Designing a minibinder against a Marinimicrobia sulfotransferase domain

This site asks one small protein to cover exposed aliphatic and aromatic side chains while accommodating the charged and polar groups beside them. The target is a sulfotransferase domain-containing protein from a Marinimicrobia bacterium, and the binder has 87 residues. All structures and outcomes here are computed, and none comes from an experiment.

Target sequence: MENMKLTSPLIVTGMHRSGTTLLVKILEKNGVFFGAYQDNNSESIFFQRLNRWLISFNNSYWDNPKSFDTLDNINLDFLISKCNRTIQNKILTLYYFGLKNIFLNNSFSSYDLPWGWKDPLNTFTLDIWSKIFPCISIINIVRNPIDVSCSLINRQSKMKSHDLKSLKKYFNSLVPILSINKGAVFRSFEINTIDDCLILYKKYQDKIKLNNLKNIKQINIKYEDLVNNTEDELIKIYSFCGINNFNLKQDSKLIDKNIANKYNNLDISFDSKLLDLISYDK

Starting binder: MSEFIKELLKGMPATGDDDDEFEDALKKYMDALDDDDDLDGLSEKQKLEHFMIDLLEAIQEAKDAGDEEIAEKAAKLYMKALEKRKQ

Here is the predicted structure of the unmutated complex.
Amino acid sequence: MENMKLTSPLIVTGMHRSGTTLLVKILEKNGVFFGAYQDNNSESIFFQRLNRWLISFNNSYWDNPKSFDTLDNINLDFLISKCNRTIQNKILTLYYFGLKNIFLNNSFSSYDLPWGWKDPLNTFTLDIWSKIFPCISIINIVRNPIDVSCSLINRQSKMKSHDLKSLKKYFNSLVPILSINKGAVFRSFEINTIDDCLILYKKYQDKIKLNNLKNIKQINIKYEDLVNNTEDELIKIYSFCGINNFNLKQDSKLIDKNIANKYNNLDISFDSKLLDLISYDK
Amino acid sequence: MSEFIKELLKGMPATGDDDDEFEDALKKYMDALDDDDDLDGLSEKQKLEHFMIDLLEAIQEAKDAGDEEIAEKAAKLYMKALEKRKQ
Repeated sequence: MENMKLTSPLIVTGMHRSGTTLLVKILEKNGVFFGAYQDNNSESIFFQRLNRWLISFNNSYWDNPKSFDTLDNINLDFLISKCNRTIQNKILTLYYFGLKNIFLNNSFSSYDLPWGWKDPLNTFTLDIWSKIFPCISIINIVRNPIDVSCSLINRQSKMKSHDLKSLKKYFNSLVPILSINKGAVFRSFEINTIDDCLILYKKYQDKIKLNNLKNIKQINIKYEDLVNNTEDELIKIYSFCGINNFNLKQDSKLIDKNIANKYNNLDISFDSKLLDLISYDK
Repeated sequence: MSEFIKELLKGMPATGDDDDEFEDALKKYMDALDDDDDLDGLSEKQKLEHFMIDLLEAIQEAKDAGDEEIAEKAAKLYMKALEKRKQ
């Protein structure tokens, strides 16, 4: 059998805490399918698990990601082969299309409606997905590095109270160590200060700049522009996605304008030289 | 998680009250899910659907390995989950 050409996904990416969830909700309302099973951040469980597997094979985590550009061809071919087998597996793809797909028989080769997935890790795993899907469209959303850093530190502080209970349950379970790859550690040991967050932000920014050099259909959206110039930015996004039937006023109501530049007025300690290296147009 | 399901199935008696065994297996699965922050966003119906997909994986893997007892246990749990989903 000749291999059917894979359909073209819309890949949403951006660093953690940059507004990617909001973008997914807007696009879903306008007819883009982002998977039947999503976590609380609107990340497809199917592609989230694949991305986590990919970065773990590259000795990386969400808080210390690495580019795949330096992998040798044997390891690269292995990753591509495993991802291809997974996205063509009729049972495993139920985690994307939903259990009812047993009867509907949708596949990534046959699904002819707008579809995609969101994961901040797409920033790095694009090196793999771009070799698998022939026509990818990318929306990358960026946000003020101080706002991202503050939001990330706040998320970390809320996760701290669960660490001991989670570890005890691991040791009492038949699946103790094997659950680590599912993100069982709720708090990063690498992310403790705003400086740590800025260093991580710089890694994402550098990878986005490299991705922009690739010959791939993509658009870069500033979160602050989406919040402050909502209708103009939505028109750009819908034009990029080929969405022609939309209601700007209704869609604009999904956006909370109070969160842009939320942390500008806080007295926050950080190394100003790190922020200078990031060069974000405020 | 086919490995988690396979261990769960090995611990089940070959015969017994199918309803009690289903509820115990589902409870163990749901307890394991509670430790996985990734799945917090799923509704109870979606969590049941995840369980059913894991069982389909387990059935296929058991059949490929020639383990008819495990395949039969997983199939029984799947049919019970299907009944529960329709409710």

Initially, binder helix 3 lies across target Tyr37, Ile91, Leu94, Tyr95, Leu99 and Ile102, while the acidic loop before it reaches target Ile45 and Arg52. Mutations are always in the binder, and each design is compared with the parent, the best design up to that point.

1. Glu57Leu is predicted to strengthen binding. The glutamate on helix 3 only grazes target Ile91, Leu92 and Tyr95, whereas leucine packs against all three. Replacing a carboxylate with hydrocarbon probably suits this nonpolar patch, although the binder shifts and its Arg85 leaves target Leu99. This design becomes the parent.

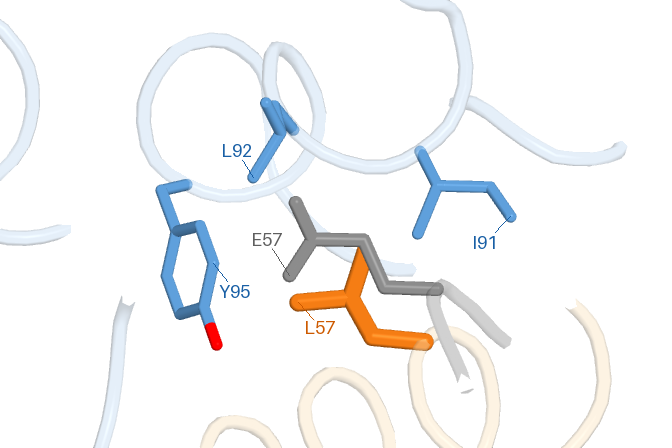
Glu57Leu beside target Ile91, Leu92 and Tyr95, with the old side chain gray, the new one orange and target residues blue. Here and below, any dashes link polar atoms that lie close in one sampled model; some don't hold up in repeat predictions, and the text doesn't count them.

2. Asp38Ala leaves predicted binding essentially unchanged. This loop position gives up its salt bridge to target Arg52, and alanine only brushes target Asp39, Ile45 and Gln48. As the binder moves, its Asp36 pairs with target Arg49 and its Leu42 reaches target Ile45, while Leu57 slips off target Tyr95. Gains and losses may cancel, and the parent stays.

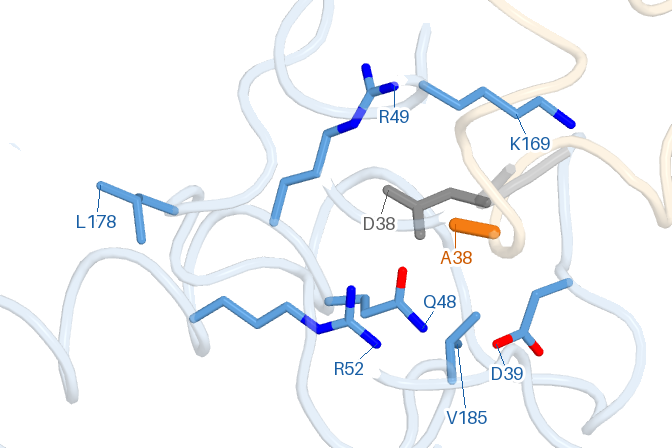
Asp38Ala with target Asp39, Gln48, Arg49 and Arg52.

3. Leu33Lys/Asp38Tyr/Ile53Thr is strongly disfavored by the calculation, which finds no reliable placement for the binder. In the parent, Leu33 on helix 2 has no stable contact, Asp38 pairs with target Arg52, and Ile53 on helix 3 packs against target Tyr37, Leu94 and Tyr95. A smaller, polar threonine could undermine that hydrophobic cluster, but the three effects cannot be separated.

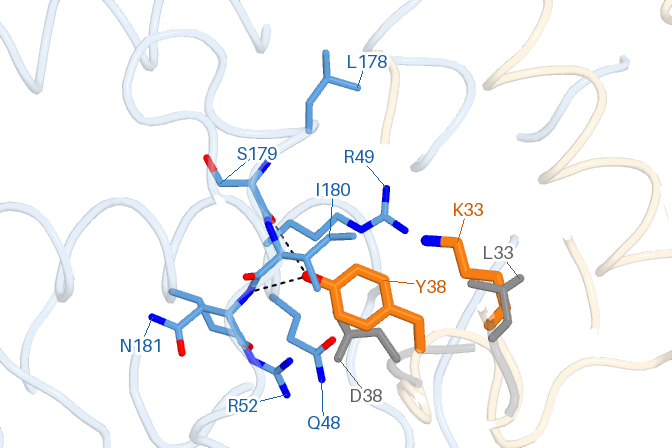
Asp38Tyr and Leu33Lys with target Gln48, Arg49, Arg52 and Leu178 to Asn181.

4. For Ala32Asn/Asp37Trp/Leu57Met, the predicted effect is neutral. Binder positions 32, on helix 2, and 37, in the loop, make no lasting contact before or after. In a shifted pose, methionine keeps target Ile91 and Leu92 but loses Tyr95. Another flexible hydrophobic side chain seems tolerable here, and the parent is retained.

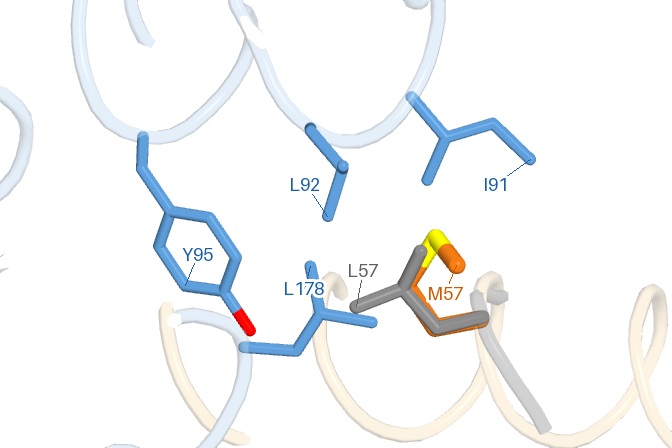
Leu57Met with target Ile91, Leu92, Tyr95 and Leu178.

5. The calculation favors Ala14Thr/Asp38Ala/Gly41Ala. Loop position 14 stays clear of the target, and position 38 again loses its salt bridge to target Arg52. Where Gly41 skimmed the target loop, alanine packs on its Asp39 and Asn40. The binder shifts, repeating the Asp36 and Leu42 gains of design 2 and returning Arg85 to target Leu99. Since Asp38Ala alone is neutral, the methyl at 41 is a plausible contributor, though it is never tested by itself. All three mutations carry forward.

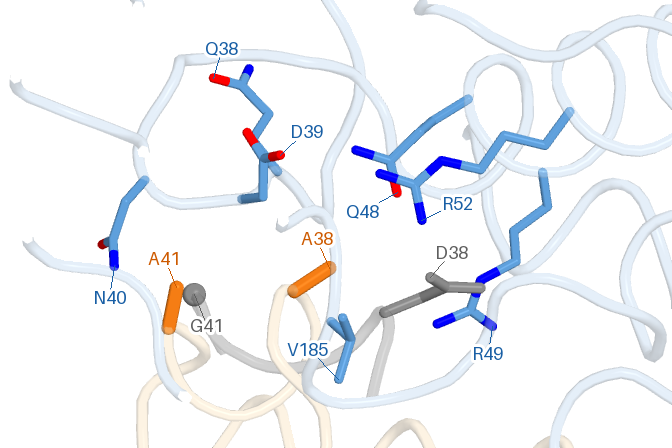
Asp38Ala and Gly41Ala with target Gln38, Asp39, Asn40, Arg49 and Arg52.

6. Gln60Arg has a negative predicted effect. Both side chains pack from helix 3 against target Ile91, so the contacts do not explain the loss. A positive charge may be unwelcome beside this nonpolar residue, and the glutamine is kept.

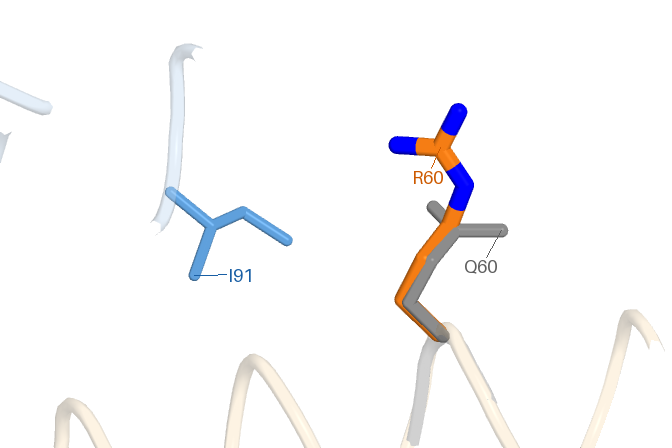
Gln60Arg beside target Ile91, with the old binder laid onto the new pose.

7. Glu49Leu/Leu56Phe/Leu57Phe is predicted to weaken binding severely, leaving the binder's position uncertain. On the parent's helix 3, Glu49 hydrogen-bonds to target Tyr37 and packs on Leu99, Leu56 meets target Ile102, and Leu57 covers the patch around target Ile91. Leucine cannot make that hydrogen bond, and two rigid rings may crowd the surface, but no single cause is isolated.

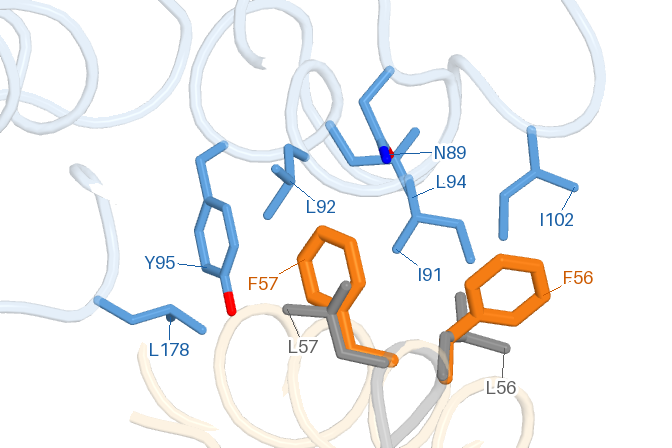
Leu56Phe and Leu57Phe, laid onto the parent's pose, with target Ile91, Leu92, Leu94, Tyr95 and Ile102.

8. With Ile53Tyr/Asp54Trp, the predicted effect is strongly negative, and no dependable pose emerges. The mutations replace the isoleucine lying against target Tyr37, Leu94 and Tyr95, and the aspartate hydrogen-bonded to that same Tyr95. Adjacent large aromatics are probably too bulky for the middle of helix 3, though either could be responsible.

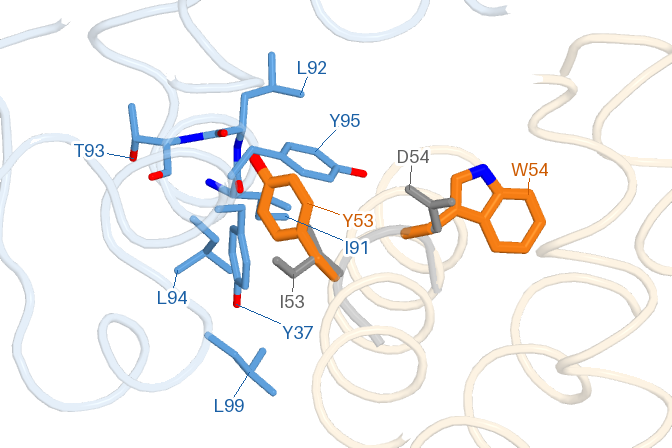
Ile53Tyr and Asp54Trp, laid onto the parent's pose, with target Tyr37, Leu94, Tyr95 and Leu99.

9. Asp37Asn/Leu42Val is heavily disfavored by the calculation. In the binder loop, Asp37 packs on target Ala184, while asparagine only grazes target His162. Leu42 packs on target Tyr37 and Ile45, but the shorter valine merely brushes target Gln38. The binder moves, gaining contacts near its N-terminus but losing the Asp36 salt bridge and the hydrogen bond from its Gln46 to the backbone of target Ala36. Lost reach, lost charge or both may unseat the loop.

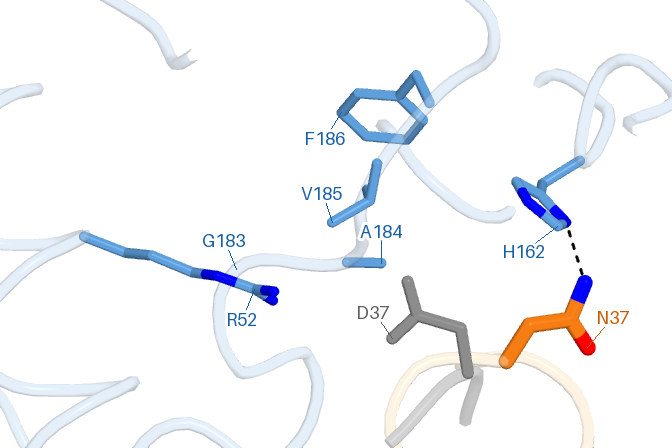
Asp37Asn with target Arg52, His162 and Gly183 to Phe186.

10. Ile5Leu/His50Phe has a positive predicted effect. Position 5 on helix 1 has no stable contact in either form. On helix 3, phenylalanine keeps the histidine's contacts with target Tyr37 and Tyr95 and adds Ile45 and Val175, suggesting that a nonpolar ring fills this space better. Binder Ser2 and Ala32 gain target Leu174, and binder Leu39 gains Val175, while Leu42 leaves target Ile45 and Asp54 loses a hydrogen bond to target Tyr95. Both mutations enter the parent, with their shares unresolved.

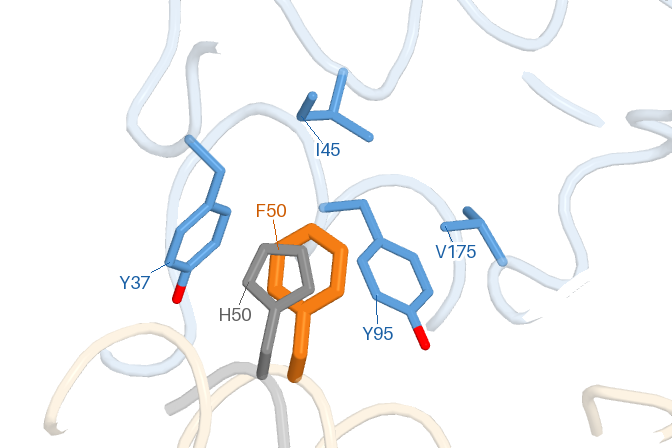
His50Phe among target Tyr37, Ile45, Tyr95 and Val175.

11. Leu33Asp is predicted to weaken binding. In the current parent, this helix 2 leucine packs on target Leu174, whereas aspartate only skims target Lys165 and Lys169. The pose shifts, and binder Ser2, Phe4 and Ala32 also lose Leu174. Renewed contacts with target Ile45 and Tyr95 apparently cannot make up for that hydrophobic cluster.

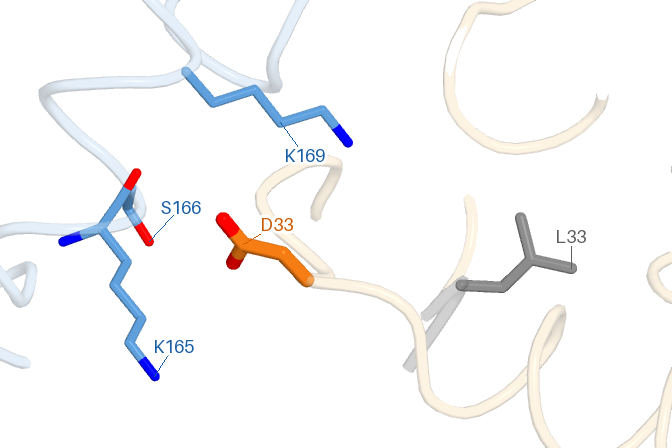
Leu33Asp with target Lys165, Ser166 and Lys169, with the old binder laid onto the new pose.

12. The calculation disfavors Glu3Lys/Asp37Tyr/Leu57Val. Position 3 on helix 1 loses a faint contact with target Ser173. Asp37, which now forms salt bridges with target Arg49 and Arg52, gives way to a tyrosine resting on target Ala184. Valine at 57 meets target Leu178 in place of Ile91, Leu92 and Pro176. The binder also shifts away from target Leu174, so several losses could contribute.

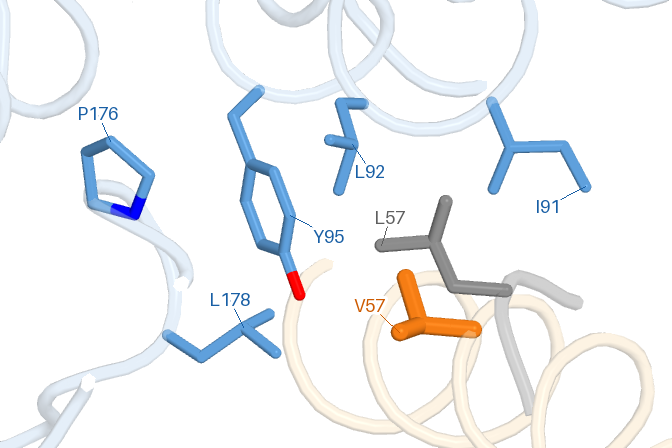
Leu57Val with target Ile91, Leu92, Tyr95, Pro176 and Leu178.

13. The predicted effect of Leu33Ala/Ala41Arg is negative. Alanine at 33 no longer reaches target Leu174, and arginine at 41 keeps target Asn40 but loses Asp39, forming no salt bridge with it. Binder Leu39 and Leu42 also leave target Val175 and Tyr37, respectively, despite gains elsewhere. The result fits a need for hydrophobic bulk at 33, though the arginine may share the cost.

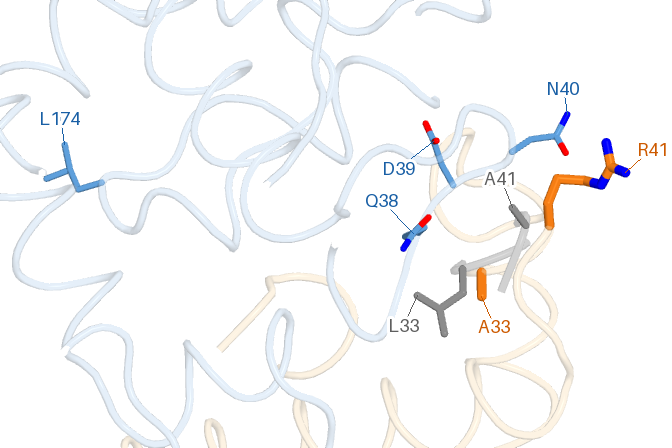
Ala41Arg and Leu33Ala with target Gln38, Asp39, Asn40 and Leu174.

14. Weaker binding is predicted for Ser2Tyr/Ala41Asn. Asparagine preserves the packing at 41 and adds hydrogen bonds to the backbone of target Gln38 and Asp39. Near the N-terminus, however, tyrosine loses the serine's contact with target Leu174. In the shifted pose, binder Phe4 and Ala32 lose it too, and Asp36 parts from target Arg49. These losses seem to outweigh the new bonds.

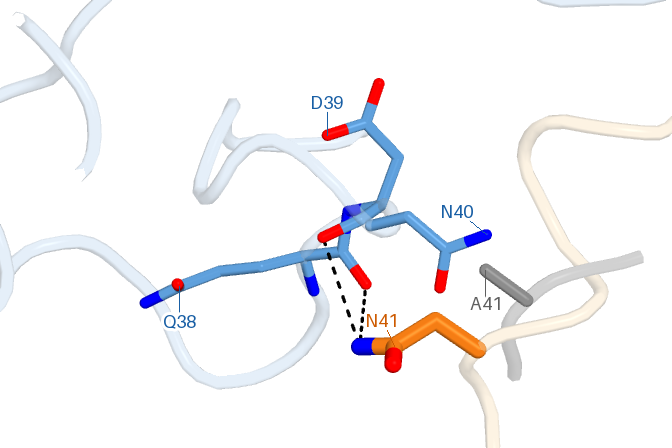
Ala41Asn with target Gln38, Asp39 and Asn40.

15. Phe4Lys/Asp40Ser/Ala41Ser is disfavored by the calculation. Lysine on helix 1 keeps the phenylalanine's contact with target Leu174 and adds Asn172 and Ser173, while loop position 40 remains unengaged. Serine at 41 hydrogen-bonds to target Asn40 but leaves Asp39. Helix 2 gains packing on target Val175, as binder Leu39 loses it and Leu57 loses target Pro176. These mixed changes offer no clear explanation.

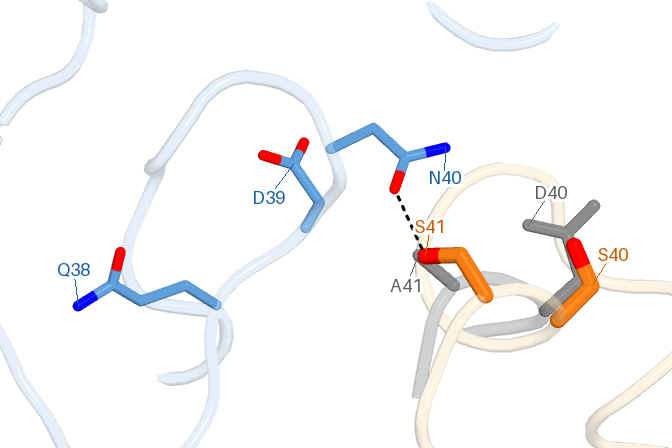
Ala41Ser and Asp40Ser with target Gln38, Asp39 and Asn40.

The best overall is design 10, which carries Ile5Leu/Ala14Thr/Asp38Ala/Gly41Ala/His50Phe/Glu57Leu. It is predicted to bind far better than the starting binder, with a confidently modelled interface.

Final binder: MSEFLKELLKGMPTTGDDDDEFEDALKKYMDALDDDDALDALSEKQKLEFFMIDLLLAIQEAKDAGDEEIAEKAAKLYMKALEKRKQ

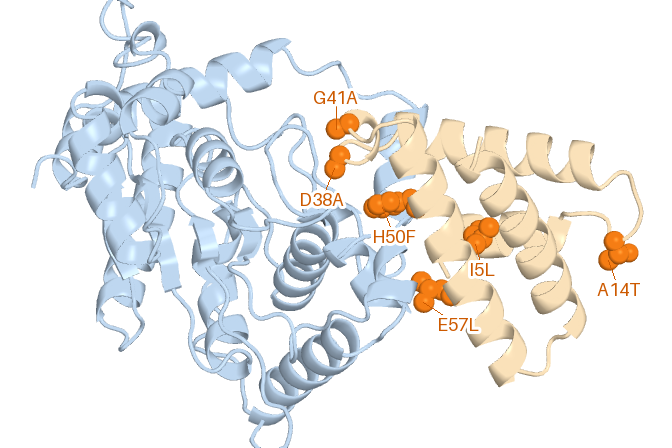
The final complex, with the target pale blue, the binder pale orange and side chains that differ from the start as orange spheres.

The predictions favor a closely fitted hydrophobic face on binder helix 3: phenylalanine at 50 between target Tyr37, Ile45, Tyr95 and Val175, isoleucine at 53 against Tyr37, Leu94 and Tyr95, and leucine, or perhaps methionine, at 57 over Ile91 and Leu92. Binder Met52 and Leu56 extend this face to target Leu99 and Ile102, while Gln46 and Glu49 supply hydrogen bonds to target Ala36 and Tyr37.

Beyond that helix, the favored arrangement has binder Leu33 and Phe4 on target Leu174, acids at 36 and 37 facing target Arg49 and Arg52, a small alanine at 41, and leucines at 39 and 42. The clearest choices to avoid, each tested alone, are glutamate at 57, aspartate at 33 and arginine at 60. Evidence from combined mutations also argues, less firmly, against large aromatics at 53, 54, 56 and 57, shorter side chains at 42, 53 and 57, and polar replacements at 41.